The target is a bacterial protein containing a response regulator receiver domain. The binder, a helical minibinder of 94 residues, sits mainly against one target helix and the neighbouring loop and strand residues.

Target sequence: MGGARPWRVLVLDDEMHLRVFLKAVFESAGYEAATAKDGQEGLDMLAGFRPDLVCLDVMMPRQGGVRFLEGLRSDPRFGAVRVLVVSAVDGEAFRHGMALLRAGAGPAGRLRGPDGYVEKPATAEVILAEAHRILGGARKAPATSEHEGEA

Starting binder sequence: SEIEQVMAVLADLLRQMEKLMAQLIELLKLIPEGKKKAFVDDFYDDLVAMIRSDAERESRRITKDPGRQRANADFLMRQLTPEMKKMKAELYKQ

In silico complex, binder last:
Amino acid sequence: MGGARPWRVLVLDDEMHLRVFLKAVFESAGYEAATAKDGQEGLDMLAGFRPDLVCLDVMMPRQGGVRFLEGLRSDPRFGAVRVLVVSAVDGEAFRHGMALLRAGAGPAGRLRGPDGYVEKPATAEVILAEAHRILGGARKAPATSEHEGEA
Amino acid sequence: SEIEQVMAVLADLLRQMEKLMAQLIELLKLIPEGKKKAFVDDFYDDLVAMIRSDAERESRRITKDPGRQRANADFLMRQLTPEMKKMKAELYKQ
């Protein structure tokens, strides 16, 4: 309870201003934040940074946003990592596209999708509220015993 | 050309800084008054580091010559640093 470590968020976006903004948003709420400018950099950081949350823009097709999600979801070491998508893509269009990928794809179709979604433009308050919801609300004390709250 | 690519990177980063300024003005409304200066100082350090990283990355994409990579990154930082300082000064006024 006291002394719990801050939540760790990895922010993936190919635009500098969004990486800077989202990092500042999460830090203002007490998170430890790191950024990656593309999907491969994000994948390379997973083992060292061990995020609790990834904040991802799926409008990074050149930068491998979907490939990042696939790499994350296919690695059992990171099964507890929550994913928040923040994107300019309409939420209905995003859900429809994800449903089509699941319905028509082989291994990729079994991919567990993101845990939450926020459409841009979004305020800091909306982003933080959705992150809070998908991380299960209040900060959990590290289980010494432990375990579910530590990914 | 290489020059055209470097100028395109500069224009894009300046455009992104303008968007960022508007976003940060709104975020500062959520920061307690006694913490705003420290927040702006931390943001400025992050901004400088991320812009330098992007300038270096784009310079490596544009040319394979290490001397020109450094020269292009230095040029970008020389143009962008005054603008980052203007952002910091304006954010202190909020």
């Amino acid at each position: 309870m006291g002394g719990a470590r801050p939540w760790r968020v990895l922010v993936l976006d190919d635009e500098m201003h969004l990486r800077v903004f989202l990092k500042a948003v999460f830090e203002s709420a007490g998170y430890e934040a790191a950024t990656a400018k593309d999907g491969q950099e994000g994948l390379d950081m997973l083992a060292g940074f061990r995020p609790d949350l990834v904040c991802l823009d799926v409008m990074m097709p050149r930068q491998g946003g979907v490939r990042f999600l696939e790499g994350l979801r296919s690695d059992p070491r990171f099964g507890a990592v929550r994913v928040l998508v923040v994107s300019a893509v309409d939420g209905e269009a995003f859900r429809h596209g994800m449903a089509l990928l699941r319905a028509g794809a082989g291994p990729a179709g079994r991919l567990r999708g993101p845990d939450g979604y926020v459409e841009k433009p979004a305020t800091a308050e909306v982003i933080l509220a959705e992150a809070h919801r998908i991380l299960g609300g209040a900060r959990k004390a590290p289980a010494t015993s432990e375990h579910e709250g530590e990914a | 050309s290489e020059i055209e690519q470097v100028m395109a990177v500069l224009a894009d980063l300046l455009r992104q800084m303008e968007k960022l300024m508007a976003q940060l003005i709104e975020l500062l409304k959520l920061i307690p008054e006694g913490k705003k200066k420290a927040f702006v100082d931390d943001f400025y350090d992050d901004l400088v580091a991320m812009i330098r990283s992007d300038a270096e990355r784009e310079s490596r994409r544009i040319t394979k010559d290490p001397g020109r990579q450094r020269a292009n990154a230095d040029f970008l930082m020389r143009q962008l640093t005054p603008e980052m300082k203007k952002m910091k000064a304006e954010l202190y006024k909020q």

All structures and outcomes here come from computed predictions of interface quality, and none has been tested by experiment.

In the starting model, binder helix 1 runs past target Met16, His17 and Phe21, while helix 2 faces target Arg19, Val20, Lys23, Glu27 and Lys37. Mutations always refer to the binder, and each mutant is compared with the working design, the highest-ranked sequence up to that point.

The p.Gln16Arg/p.Gln23Leu mutant ranks far lower than the starting design. In helix 1, binder Gln16 rests against target Met16 and His17 and hydrogen bonds to their backbone, while binder Gln23 hydrogen bonds to target His17 and contacts Phe21. Both side-chain amides are removed, but the mutant cannot be placed reliably on the target, and the effects of the two mutations cannot be separated.

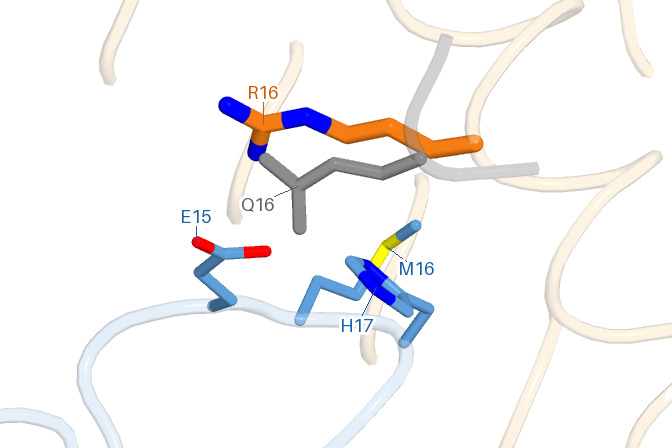
The p.Gln16Arg mutation beside target Glu15, Met16 and His17, with the old side chain in gray, the new one in orange and target residues in blue. Here and below, any dashes link polar atoms that lie close in one sampled model; the text counts only contacts that most of the models share.

On its own, p.Gln16Leu is predicted to weaken binding greatly. Leucine is close to glutamine in size but has no side-chain group to hydrogen bond with the backbone of target Met16 and His17. Loss of those bonds is a plausible cause, although no dependable model of the complex emerges.

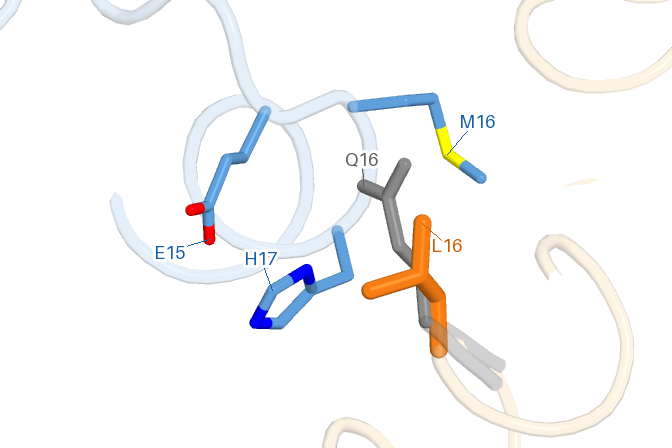
The p.Gln16Leu mutation with target Glu15, Met16 and His17.

With p.Ser53Ala, the ranking is essentially unchanged. Binder Ser53, in helix 2, only grazes target Lys37, and alanine makes no persistent contact. The hydroxyl appears to contribute little in this background, and the starting sequence remains the working design.

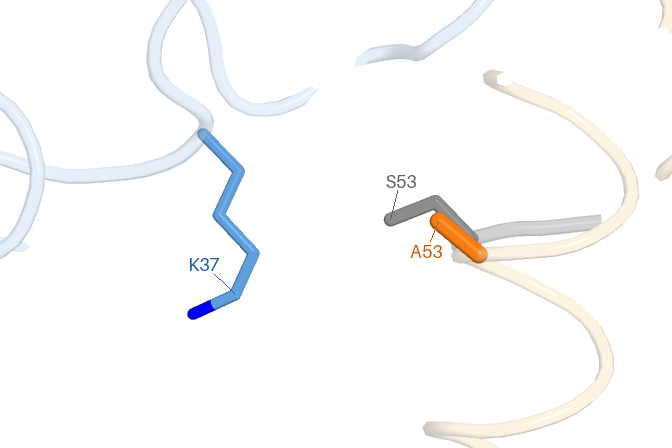
The p.Ser53Ala mutation near target Lys37.

The p.Met50His mutant ranks lower. Binder Met50 reaches from helix 2 to lie against target Arg19, Val20 and Thr35. A flexible, nonpolar chain probably fits this surface better than a rigid, polar ring, though the position of the mutant on the target is too uncertain to confirm this.

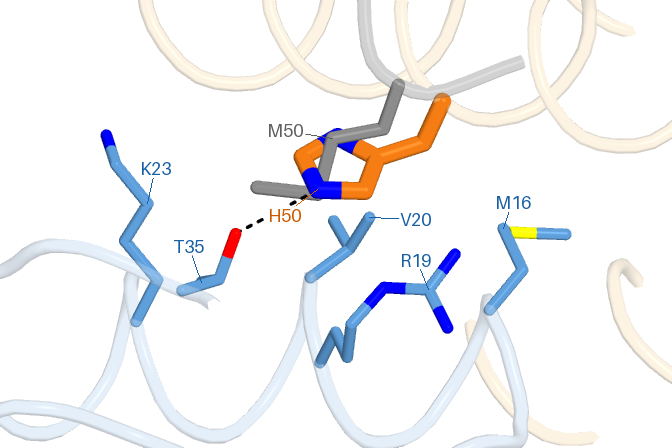
The p.Met50His mutation among target Met16, Arg19, Val20, Lys23 and Thr35.

With p.Asp42Lys, the modelled interface improves greatly. Binder Asp42, in helix 2, has no stable partner, whereas lysine forms a salt bridge with target Glu27. The longer, positive side chain also approaches the like-charged target Lys23, and binder Gln23 loses its hydrogen bond to target His17, but the new charge pair apparently outweighs both costs. This mutant becomes the working design.

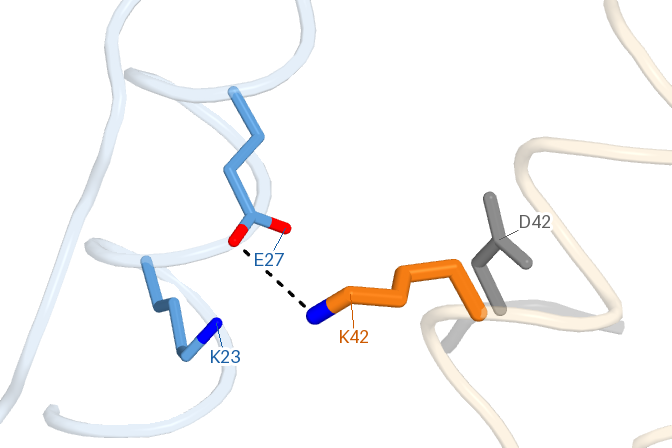
The p.Asp42Lys mutation with target Lys23 and Glu27.

The p.Gln16Thr/p.Phe39Ile mutant ranks far below the working design. Before mutation, binder Gln16 hydrogen bonds to the backbone of target His17, and binder Phe39 in helix 2 covers target Ala24. Both replacements are shorter and β-branched, so they may reach less well and suit a helix less. No trustworthy bound arrangement is obtained to show which matters more.

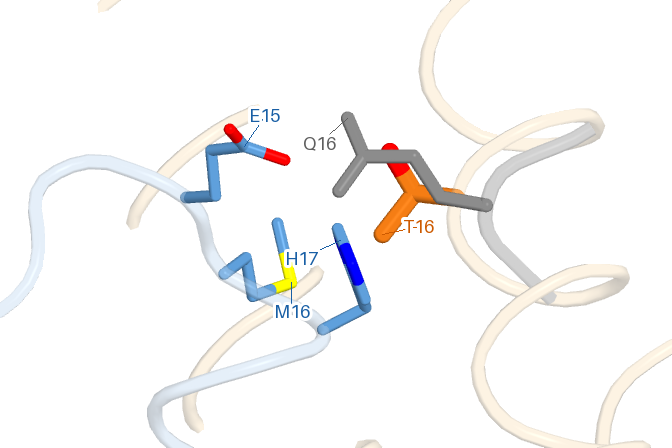
The p.Gln16Thr mutation beside target Glu15, Met16 and His17.

The p.Ile51Val/p.Arg57Ser mutant ranks higher, and both helix 2 mutations are carried forward. Valine keeps the contact that isoleucine makes with target Met16. Binder Arg57 lies against target Lys37, whereas serine only brushes it. Removing a positive charge beside that lysine may relieve repulsion, but neither mutation is tested alone, so the gain belongs to the pair.

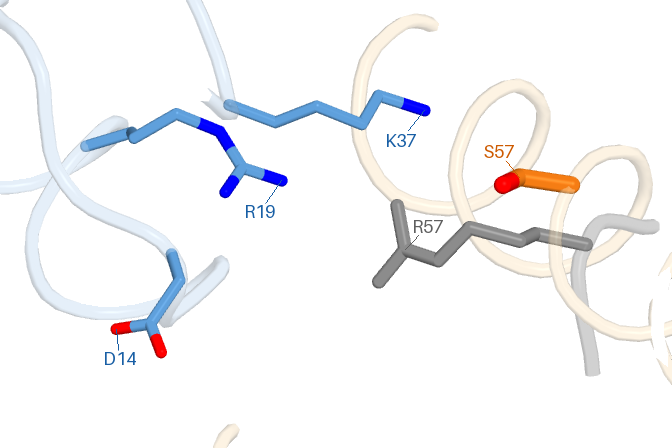
The p.Arg57Ser mutation with target Asp14, Arg19 and Lys37.

Together, p.Leu24Gly/p.Asp46Ala are predicted to weaken binding substantially. In helix 2, binder Asp46 forms a salt bridge with target Lys23, and alanine keeps the contact without the charge pairing. In helix 1, glycine gives up the light contact of binder Leu24 with target Phe21 and Ala24 and may also loosen the helix. Either change could contribute.

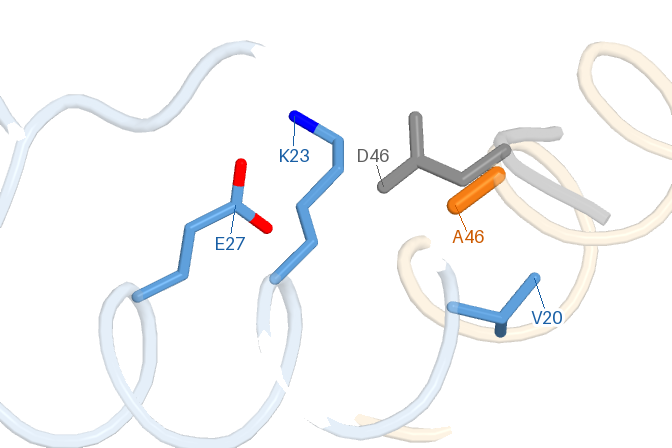
The p.Asp46Ala mutation near target Val20, Lys23 and Glu27.

The modelled interface deteriorates sharply with p.Gln16Val. Valine still touches target Met16 and His17 but cannot hydrogen bond to their backbone, which suggests that nonpolar contact alone is insufficient here. Contacts along helix 2 also shift, with binder Ser53 losing a hydrogen bond and binder Asp54 a salt bridge to target Lys37.

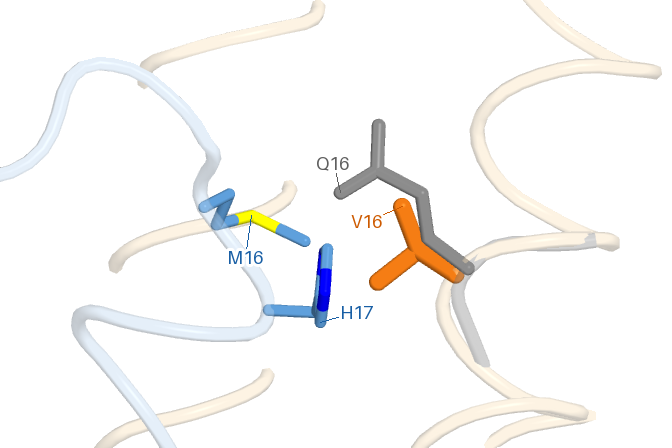
The p.Gln16Val mutation with target Met16 and His17, with the old binder superimposed on the new pose.

The p.Asp46Tyr mutant ranks far lower. Tyrosine lies against target Val20 and Lys23 and hydrogen bonds to target Thr35, but the salt bridge to Lys23 is gone, and binder Leu27 loses contact with target Phe21. The added contacts seem a poor substitute for a negative charge at this position.

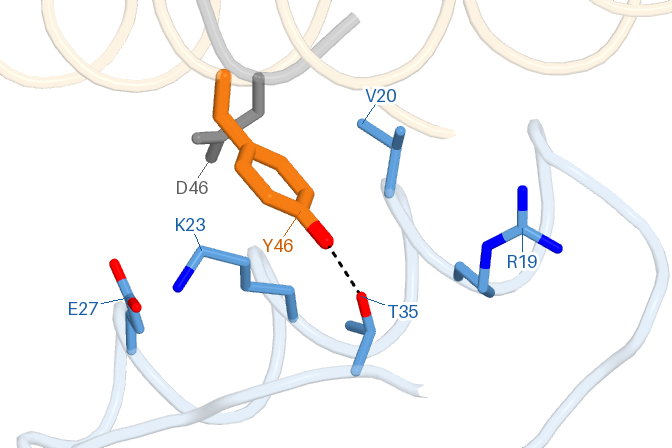
The p.Asp46Tyr mutation among target Arg19, Val20, Lys23, Glu27 and Thr35.

At the same position, p.Asp46Pro is predicted to weaken binding markedly. Proline touches target Lys23 without pairing with its charge. The salt bridges from binder Lys42 to target Glu27 and from binder Asp54 to target Lys37 also disappear, perhaps because proline, which lacks a backbone amide hydrogen, distorts helix 2.

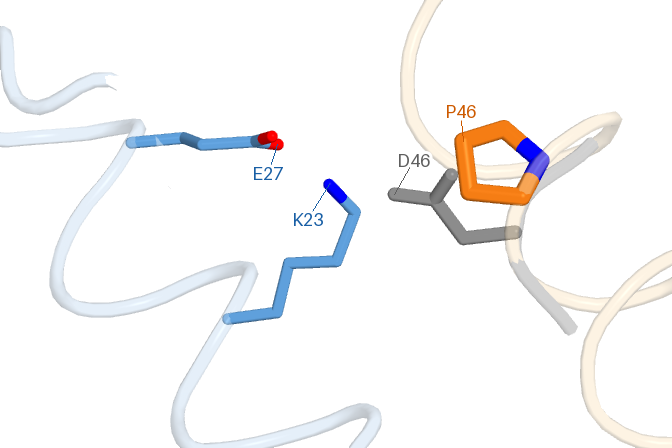
The p.Asp46Pro mutation beside target Lys23 and Glu27.

The p.Gln23Asp/p.Ser53Gln mutant ranks about level with the working design and is not carried forward. Aspartate at binder position 23 preserves the contact with target Phe21. Binder Ser53, which in this background hydrogen bonds to target Lys37, gives way to a glutamine that leans on Lys37 and hydrogen bonds to target Glu41. One set of polar contacts may simply replace another.

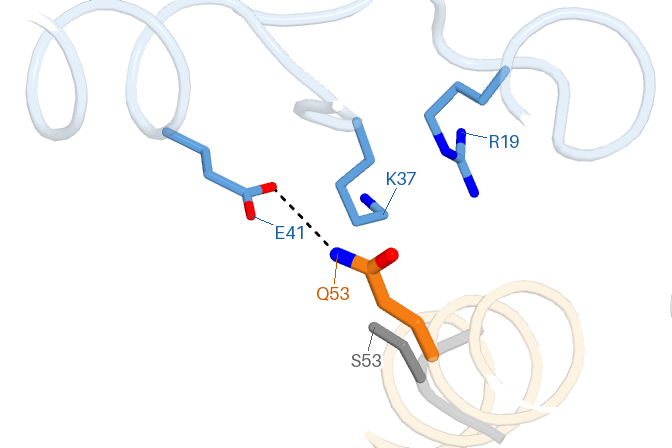
The p.Ser53Gln mutation with target Arg19, Lys37 and Glu41.

With p.Phe39Tyr/p.Asp46Pro, the design ranks far lower. Tyrosine adds a hydroxyl to the ring that covers target Ala24, and proline removes the charge that pairs with target Lys23. The new contacts cannot be modelled with confidence. Since the proline alone causes a large drop, this mutant says little about the tyrosine.

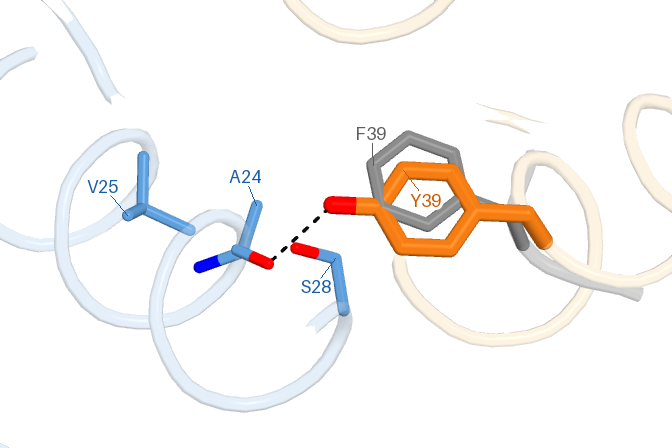
The p.Phe39Tyr mutation near target Ala24, Val25 and Ser28.

When p.Gln16Leu is made in the current working design, the modelled interface deteriorates severely. This time the contacts can be read: leucine touches target His17 but loses target Met16 and the backbone hydrogen bonds. The similar result in two backgrounds supports a role for the glutamine amide.

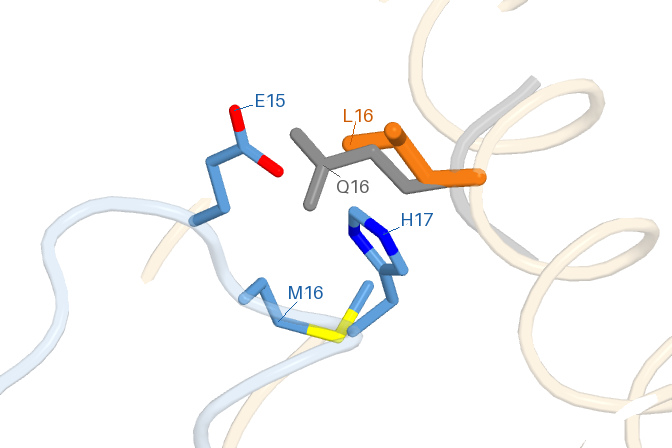
The p.Gln16Leu mutation alongside target Glu15, Met16 and His17.

The p.Gln16Asn/p.Lys19Arg mutant is predicted to bind much more weakly. Asparagine retains an amide but is one methylene shorter, and it contacts target His17 without bonding to the backbone. One turn along helix 1, arginine loses the contact that binder Lys19 makes with target His17. Reach may therefore matter as well as chemistry, though the pairing leaves the cause open.

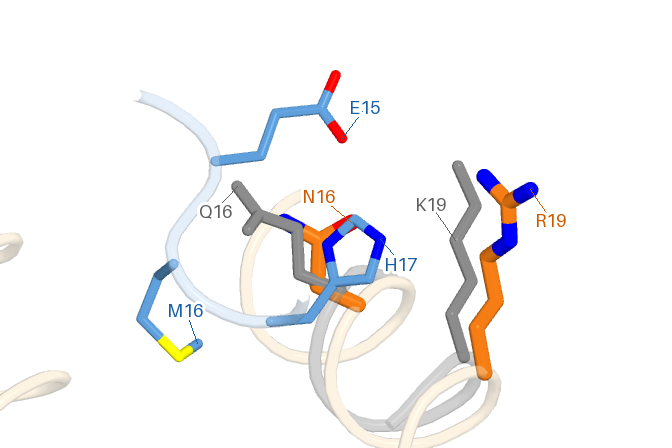
The p.Gln16Asn/p.Lys19Arg mutations with target Glu15, Met16 and His17.

For p.Gln16His/p.Asp54Thr, the ranking falls steeply. The new histidine rests on target His17 without the backbone hydrogen bonds of glutamine. In helix 2, threonine gives up the salt bridges of binder Asp54 with target Arg19 and Lys37 and only skims target Met16 and Arg19. Polar anchors on both helices are lost together, so their shares are unknown.

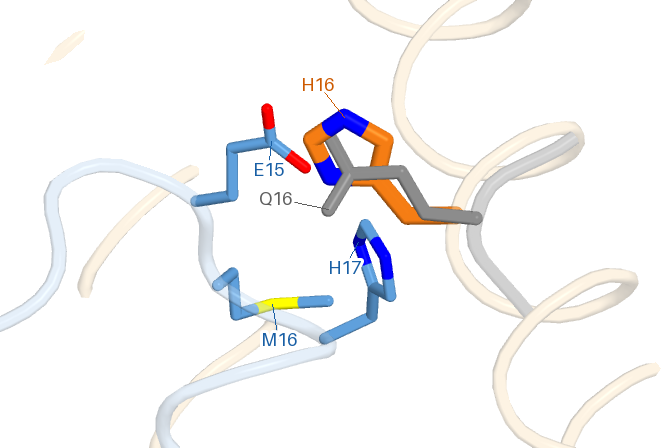
The p.Gln16His mutation beside target Glu15, Met16 and His17.

The p.Gln16Trp/p.Phe39Ile mutant ranks far lower. Tryptophan contacts target His17 but makes no backbone hydrogen bond, and isoleucine meets target Ser28 instead of Ala24. Binder Lys19 and Leu27 also lose their contacts with target His17 and Phe21, respectively, possibly because the bulky indole displaces helix 1, although the isoleucine may contribute.

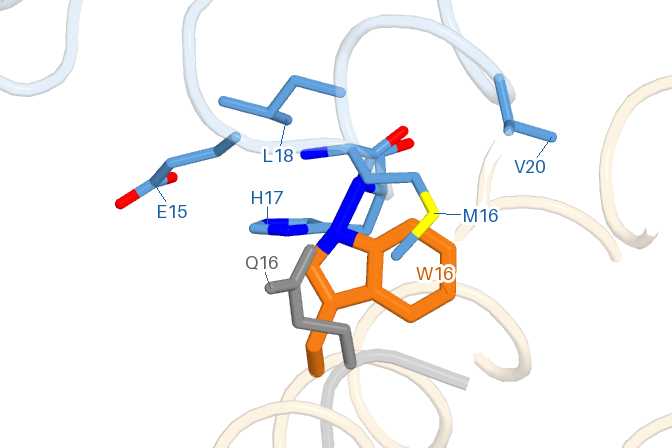
The p.Gln16Trp mutation among target Glu15, Met16, His17, Leu18 and Val20.

The p.Phe43Val mutation is predicted to strengthen binding and is retained. Binder Phe43, in helix 2, sits against target Val20, whereas valine makes only glancing contact with target Val20 and Ala24. These contacts do not explain the gain. One possibility is that a smaller side chain lets neighbouring residues settle more comfortably.

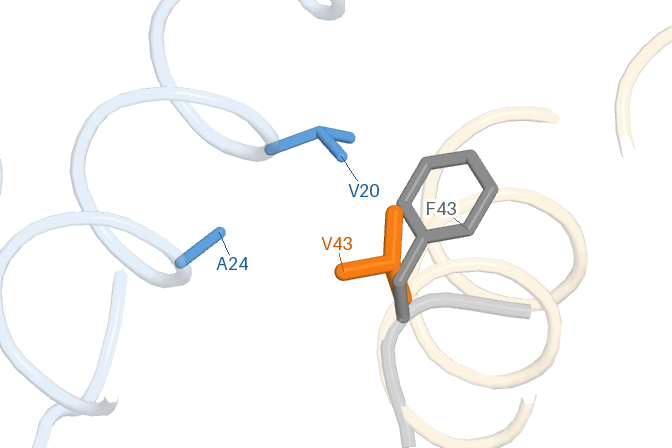
The p.Phe43Val mutation with target Val20 and Ala24.

The best design overall carries p.Asp42Lys/p.Phe43Val/p.Ile51Val/p.Arg57Ser. It ranks far higher than the starting design, and its interface is predicted with confidence.

Final binder sequence: SEIEQVMAVLADLLRQMEKLMAQLIELLKLIPEGKKKAFVDKVYDDLVAMVRSDAESESRRITKDPGRQRANADFLMRQLTPEMKKMKAELYKQ

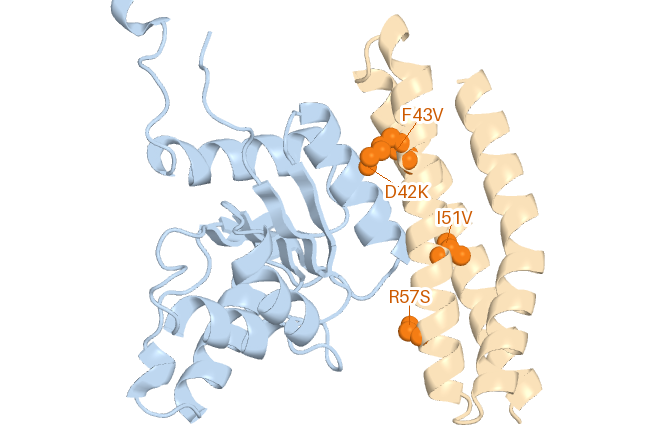
The whole final complex, with the target in pale blue, the binder in pale orange and side chains that differ from the start as orange spheres.

Against this target, the predictions favor glutamine at binder position 16, where its amide reaches the backbone of target Met16 and His17. Every mutant altered there ranks far lower, although only leucine and valine are tested alone. Along helix 2, they favor complementary charges: binder Lys42 for target Glu27, binder Asp46 for target Lys23 and, on less direct evidence, binder Asp54 for target Arg19 and Lys37.

The modelled nonpolar contact comes largely from binder Leu20, Leu27, Phe39 and Met50, which together cover target Val20, Phe21, Ala24 and Val25, and from binder Leu13, Leu47 and Val51 around target Met16. Valine is preferred to phenylalanine at binder position 43, and serines at 53 and 57 hydrogen bond to target Lys37 in the final model, though positions 23 and 53 tolerate some change. The predictions disfavor replacing binder Gln16, putting histidine at position 50, and exchanging the charge of Asp46 for an aromatic ring or a proline.